Interviewer: What is the target?

Designer: A DinB-like domain-containing protein from the Bacteroidota/Chlorobiota group, possibly just one domain of it. The binder is a nanobody. All structures and effects on binding here are computed estimates, untested by experiment.

Interviewer: The target sequence is: MRTIPKADPSEIAPFYHGYLQMITEPDVMQALHSRLSAVLTLWGTLPPAKHDHAYADGKWTVKEVLGHIIDTERVMAYRALAFGRGETQPLPGFNENDYVKNALFQRRTLPDLLAEFEMVRKSSILLFANMSDEKLACQGIASGSPVTVRALASVILGHELHHSRILQERYL

The starting nanobody, numbered sequentially rather than by an antibody scheme, is: QVQLVESGGGLVQAGGSLRLSCAASGSISLMDRAGWYRQAPGKQRELVAAILGDSNAYYADSVKGRFTLSRDNAKNTVYLQMNSLKPEDTAVYYCNVGEDRSYWGQGTQVTVSS

Predicted complex (target, then binder):
């Protein structure tokens, strides 16, 4: 499996640097792989009473947060695919609140969502693992700012790390 | 629909202070990722400060040590405390929230006179 270093801060808008700061691993590809098991363990051992829990009114439930992690990984992976394949058009942002509202995650079980997370993460790993250094350095415009394909891998990792930390700190 | 309302802008003498507020209506899950941008006339919009959760904050070099970003989760509000203001801080300041920079406020004018 090829290695991918954590993105340099210059590879993504400063607004997203908090996700880079979540990453302590030198190899993002190894971390994406190891985080699969960590997510399945952390989220998969939650008692059933927690699955529809929100820590305050108006906050997402545990299932909604996981669904959001999955949605975000798909969006970032699509951006990586598009820019790595030579897309020159700017790609739009997405409204995560609207996605969560329209996804109807309350109708799904946490184990079902975890099965989807696993499949999406494995797909992301294969996408990045088969990119050359030249393709990883490709830059595009997403949600109004420049980003490299390599930086999107770091965002996927850091975003999941962030939400897993929030789960532990606020939902448990 | 989520809406952001900025307040706290205005005219201030150099060396003064202002506190900007950005309150979100609607879903409150979005305030976990927030930032303040500014745009001076003829310039591109630039990130001034950003926060992720409780601990990860970014500040532009031009404002480090003078500006402090904070969040009040109970009020679904993000603040920018701006101290030791300079004429070059004059700009429209925009609040931005959401993990893909999805939601923007309408902006609040800050004018620092010499």
């Amino acid at each position: 499996m090829r290695t991918i270093p954590k993105a340099d801060p210059s590879e993504i808008a400063p607004f997203y640097h908090g996700y880079l700061q979540m990453i302590t691993e030198p190899d993002v590809m190894q971390a994406l792989h190891s985080r699969l098991s960590a997510v399945l363990t952390l989220w998969g051992t939650l008692p059933p009473a927690k699955h529809d829990h929100a820590y305050a009114d108006g906050k997402w439930t545990v299932k909604e947060v996981l669904g959001h992690i999955i949605d975000t990984e798909r969006v970032m992976a699509y951006r990586a695919l598009a820019f790595g394949r030579g897309e020159t058009q700017p790609l739009p942002g997405f409204n995560e609140n609207d996605y969560v509202k329209n996804a109807l995650f309350q109708r799904r079980t946490l184990p079902d969502l975890l099965a989807e997370f696993e499949m999406v993460r494995k797909s992301s790993i294969l996408l990045f693992a088969n990119m050359s250094d030249e393709k990883l350095a490709c830059q595009g415009i997403a949600s109004g700012s420049p980003v490299t394909v390599r930086a999107l891998a770091s965002v996927i990792l850091g975003h999941e790390l962030h939400h897993s930390r929030i789960l532990q700190e606020r939902y448990l | 629909q989520v809406q952001l309302v900025e307040s706290g802008g205005g005219l201030v003498q150099a060396g003064g202070s202002l506190r900007l507020s950005c309150a979100a209506s609607g879903s409150i899950s979005l305030m976990d990722r927030a930032g303040w941008y500014r745009q001076a006339p003829g310039k591109q919009r630039e990130l001034v400060a950003a926060i992720l959760g409780d601990s990860n904050a970014y500040y532009a070099d031009s404002v480090k040590g003078r500006f402090t970003l904070s969040r009040d989760n109970a009020k679904n509000t993000v603040y920018l405390q701006m101290n030791s203001l300079k004429p070059e801080d004059t700009a429209v300041y925009y609040c931005n929230v959401g993990e893909d920079r999805s939601y923007w406020g309408q902006g609040t004018q800050v004018t620092v006179s010499s």

Where is the site?

Designer: Mostly on target helices, which present aromatic F15, Y16 and Y19, histidines H68, H159, H162 and H163, and charged R79, E96 and R170. Loops add K59, F94 and N95.

Interviewer: How does D32L, in the binder's CDR1, compare with the start?

Designer: The calculation disfavors it. Leucine rests against the target's I166 but gives up aspartate's salt bridge to R170, and the hydrophobic contact apparently cannot replace a polar group here.

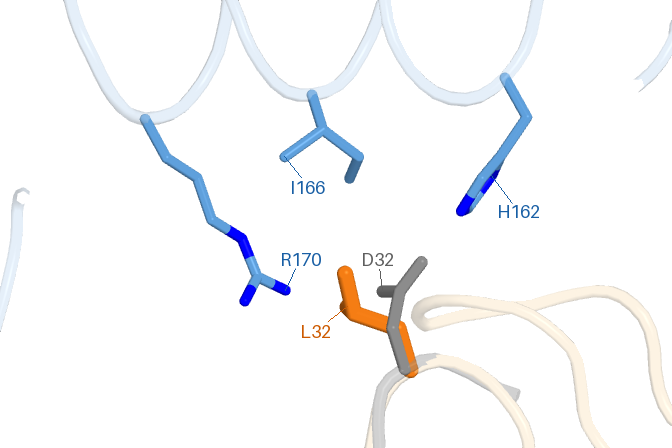
D32L near target H162, I166 and R170, with the old side chain gray, the new one orange and target residues blue. Throughout, dashed lines are the polar contacts of just the one model drawn; the text counts only contacts that most of the models share.

Interviewer: What about G35S, also in CDR1?

Designer: By the model, binding is about as likely. Serine meets the target's F15, which glycine only grazes, but binder Y37 loses its own F15 contact, perhaps an even trade. The start remains the incumbent, our best design so far.

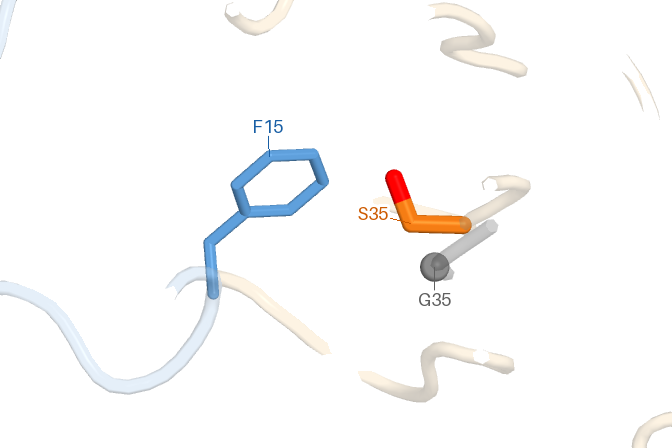
G35S beside target F15.

Interviewer: And S102L, in CDR3?

Designer: This variant is favored by the calculation and becomes the incumbent. Serine touches the target's N95 and hydrogen-bonds to E96 and the F94 backbone, whereas leucine lies against F15. Covering an aromatic ring may be worth more than hydrogen bonds that water could also supply.

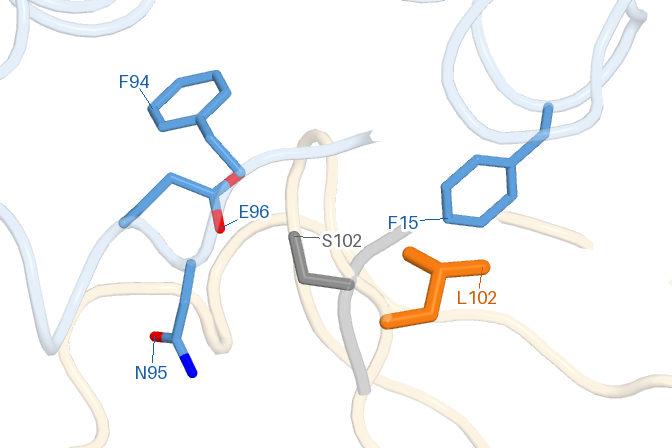
S102L with target F15, F94, N95 and E96.

Interviewer: What happens with R33L in CDR1 plus E99S in CDR3?

Designer: The calculation has no real preference, so neither is kept. Leucine retains arginine's packing on the target's F15, Y16 and Y19, without its hydrogen bond to the F15 backbone. Serine gives up glutamate's bonds to H68, H159 and H163, but hydrogen-bonds to E96 instead of crowding it with negative charge. Gains and losses may cancel.

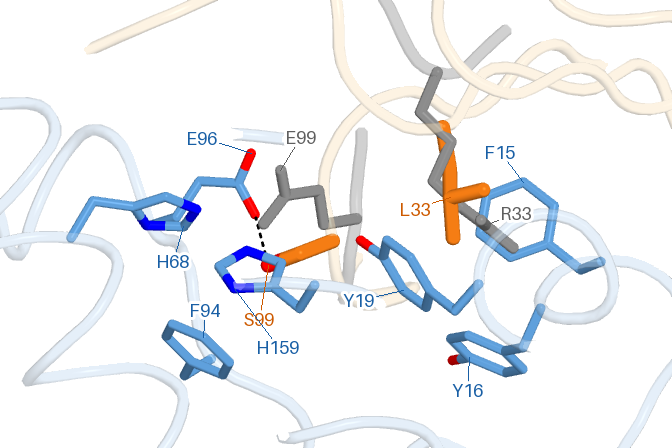
R33L and E99S among target F15, Y16, Y19, H68, E96 and H159.

Interviewer: How does D32Y fare?

Designer: It is far less likely to bind, by the model. Tyrosine abandons the target's I166 and R170, lying against H162 and H163 and hydrogen-bonding to H68 and E96. Those additions don't explain the drop, though both replacements for D32 remove a small, charged side chain.

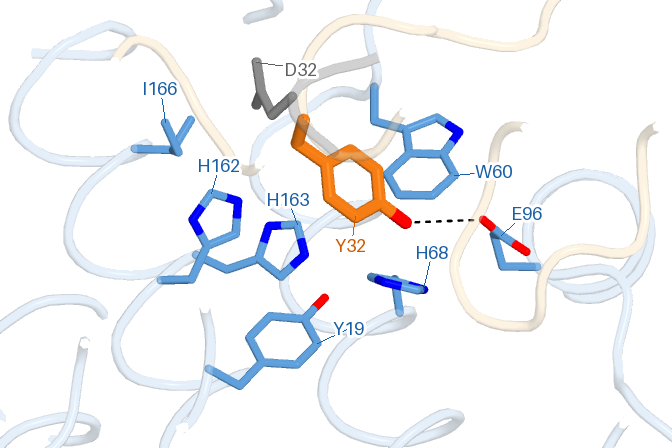
D32Y near target H68, E96, H162, H163 and I166.

Interviewer: Suppose CDR1 takes I28G and L30I.

Designer: The calculation strongly disfavors that pair. I28 packs against the target's G58 and K59 and makes backbone hydrogen bonds there, while L30 lies on W60 and E96. Their replacements only skim the surface, and binder S29 loses W60 too. The loop seems to lose its footing, though either change could be responsible.

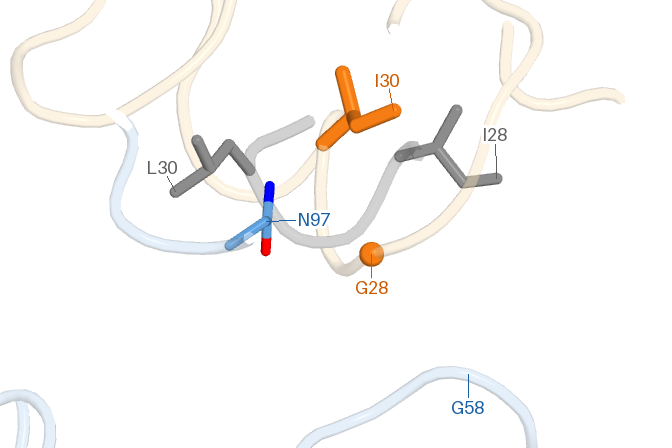
I28G and L30I near target G58 and N97, with the old binder overlaid on the new pose.

Interviewer: Moving to CDR2, what does L52N do?

Designer: Binding becomes much less likely, by the model. Leucine spans the target's G18, Y19 and H162, while asparagine keeps only G18. A polar amide is probably a poor substitute for hydrocarbon against those rings.

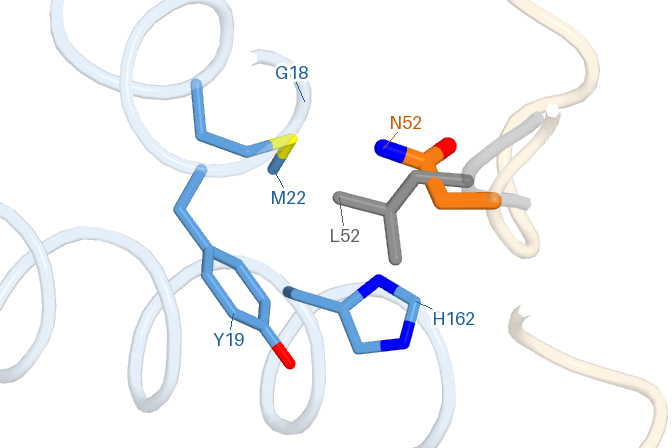
L52N with target G18, Y19, M22 and H162.

Interviewer: What about R33L paired with A57S in CDR2?

Designer: Together they are favored by the calculation, giving a new incumbent. Leucine again covers the target's F15, Y16 and Y19, without bringing a charge to that aromatic patch. Alanine has no lasting contact, whereas S57 hydrogen-bonds to Q21 through its backbone. Either change, or both, could supply the gain.

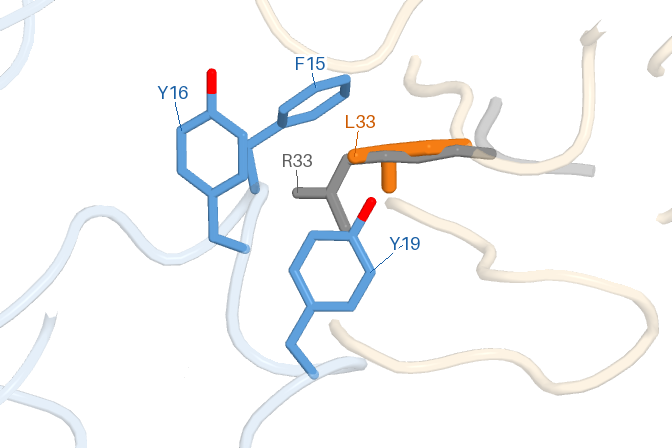
R33L against target F15, Y16 and Y19.

Interviewer: And D54E with S57T, both in CDR2?

Designer: The modeled chance of binding hardly moves, and the incumbent stays. Glutamate preserves aspartate's salt bridge to the target's R170. Threonine loses the Q21 hydrogen bond, but binder N56 picks up G18 and Q21, possibly compensating.

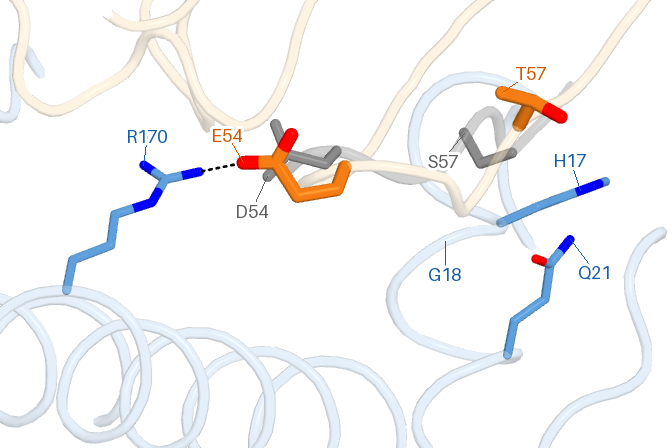
D54E and S57T near target H17, G18, Q21 and R170.

Interviewer: How does G98M in CDR3 compare?

Designer: It is heavily disfavored by the calculation. Glycine only brushes the target's F15 and E96. Methionine presses against F15 and Y19, but the nanobody adopts a different pose, suggesting that the original arrangement has no room for it.

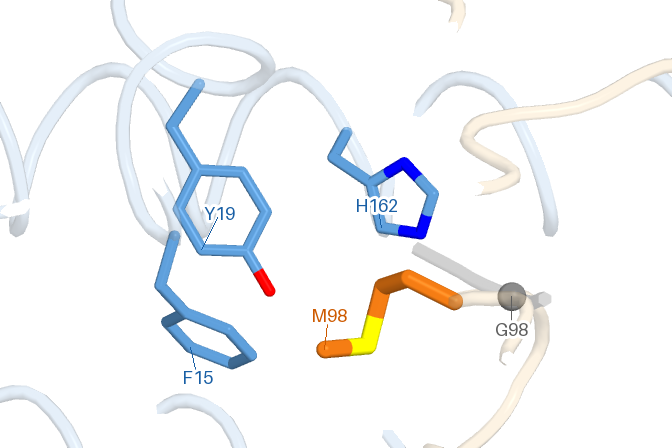
G98M near target F15, Y19 and H162, with the old binder overlaid on the new pose.

Interviewer: What does R101G do in the same loop?

Designer: By the model, it leaves binding about equally likely, so it is not adopted. Arginine has no persistent target contact in the incumbent, and glycine merely grazes F15 and Y16. The long side chain appears dispensable.

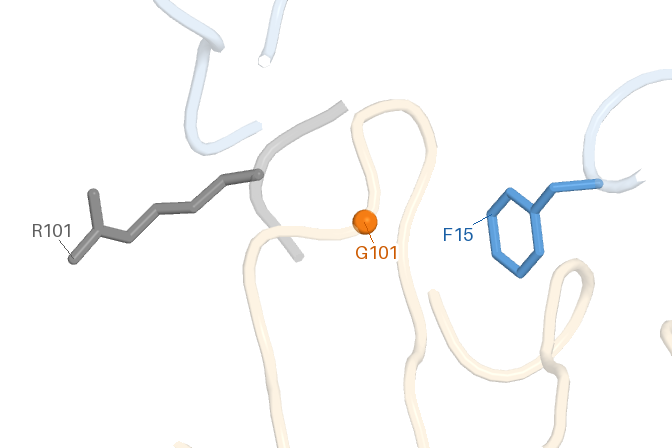
R101G beside target F15, with the old binder overlaid on the new pose.

Interviewer: And S57N, in CDR2?

Designer: That variant is much less likely to bind, by the model. The backbone hydrogen bond to the target's Q21 disappears, while binder L33 loses Y16 and framework L47 loses F15. The threonine variant loses the Q21 bond without penalty, so the wider loosening may matter more.

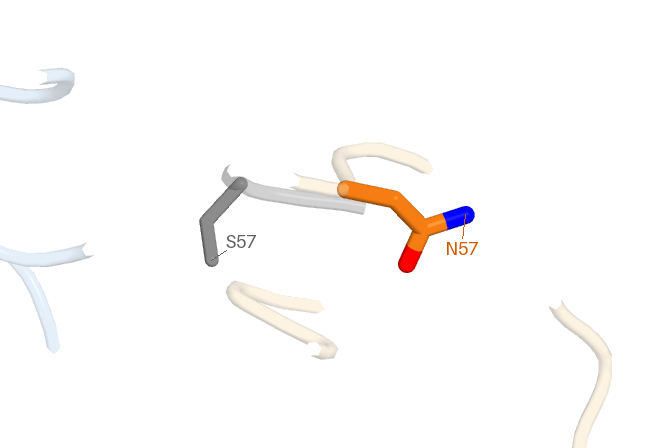
S57N, with the old binder overlaid on the new pose and no target residue near enough to draw.

Interviewer: What if E99S and R101G come together?

Designer: The calculation favors the combination, which becomes the incumbent. Binder residue 99 trades its side-chain bonds to the target's Y19 and histidines for one to E96, and its backbone bonds to Y19 and E96. G101 again has only fleeting contact. Binder D32 leaves R170 to hydrogen-bond with Y19, and M31's backbone bonds to H162. Since R101G alone is neutral, E99S appears to contribute, perhaps by removing an acid near E96. Its earlier pairing is neutral, though, so context may matter.

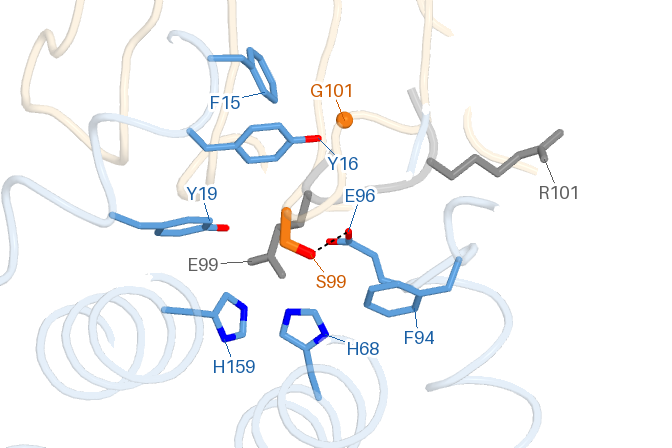
E99S and R101G among target F15, Y16, Y19, H68, E96 and H159.

Interviewer: How about S57T with V97Y in CDR3?

Designer: The pair is neither favored nor disfavored by the calculation, and the incumbent stands. Threonine keeps the backbone bond to the target's Q21 and adds packing on G18 and Q21. Tyrosine, like valine, scarcely reaches F15, so its ring seems to offer little.

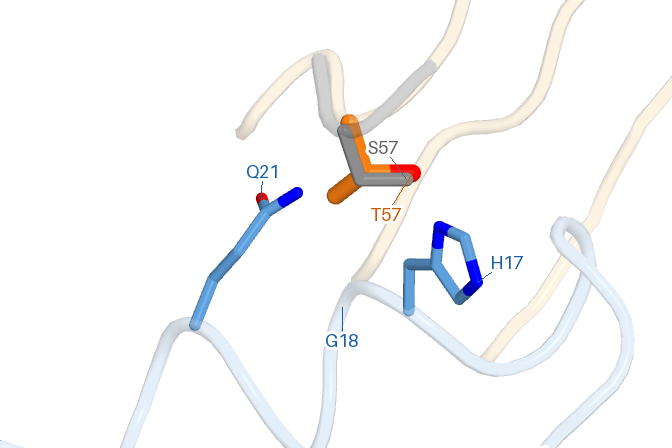
S57T with target H17, G18 and Q21.

Interviewer: What comes of L33W in CDR1 plus N56L in CDR2?

Designer: By the model, this variant is far less likely to bind. Tryptophan contacts the target's P14 and F15 but lets go of Y16 and Y19. L56 reaches G18 and M22, where asparagine only skirts Q21, while binder L52 loses M22 and L47 loses F15. The new side chains may displace useful packing, but their effects cannot be separated.

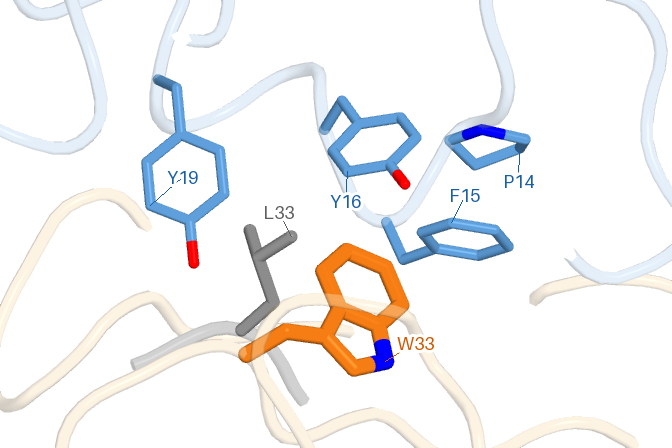
L33W near target P14, F15, Y16 and Y19.

Interviewer: And L52F in CDR2 with G101S in CDR3?

Designer: The calculation disfavors them by a wide margin. Phenylalanine meets the same target residues as leucine: G18, Y19, M22 and H162. Serine just brushes E96 rather than F15 and Y16. Binder M31 loses its H162 bond, and D32 returns from Y19 to R170. Extra bulk may shift the fit, but the contacts don't single out either change.

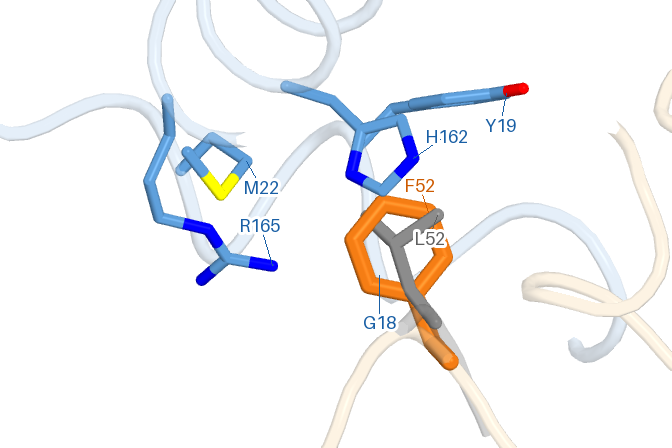
L52F with target G18, Y19, M22, H162 and R165.

Interviewer: Which design is best overall?

Designer: The incumbent carrying R33L, A57S, E99S, R101G and S102L. It has a confidently predicted interface and is far more likely to bind than the start, by the model. Its sequence is: QVQLVESGGGLVQAGGSLRLSCAASGSISLMDLAGWYRQAPGKQRELVAAILGDSNSYYADSVKGRFTLSRDNAKNTVYLQMNSLKPEDTAVYYCNVGSDGLYWGQGTQVTVSS

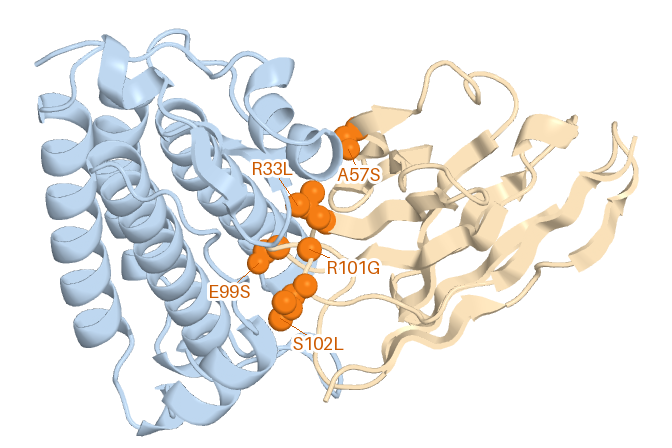
The whole final complex, with the target pale blue, the binder pale orange and side chains differing from the start as orange spheres.

Interviewer: So what does this target want from a binder?

Designer: The predictions favor moderately sized hydrophobic side chains on its aromatic face: binder L33 on F15, Y16 and Y19, L47 on P14 and F15, and L52 across G18, Y19, M22 and H162. Leucine is also favored at 102, where it ends up against the target's G93 and N95.

Around that core, they favor polar partners. Binder D32 hydrogen-bonds to Y19 and H163, an acid at 54 pairs with R170, and D100, never varied, pairs with R79. Small residues suit the rest: serine at 99 beside the target's E96, glycine at 98 and 101, and serine or threonine at 57 beside Q21.

The predictions argue against leucine or tyrosine at 32, asparagine at 52 or 57, and methionine at 98. Judging only from paired changes, they also discourage large rings at 33 and 52 and disturbing I28 and L30.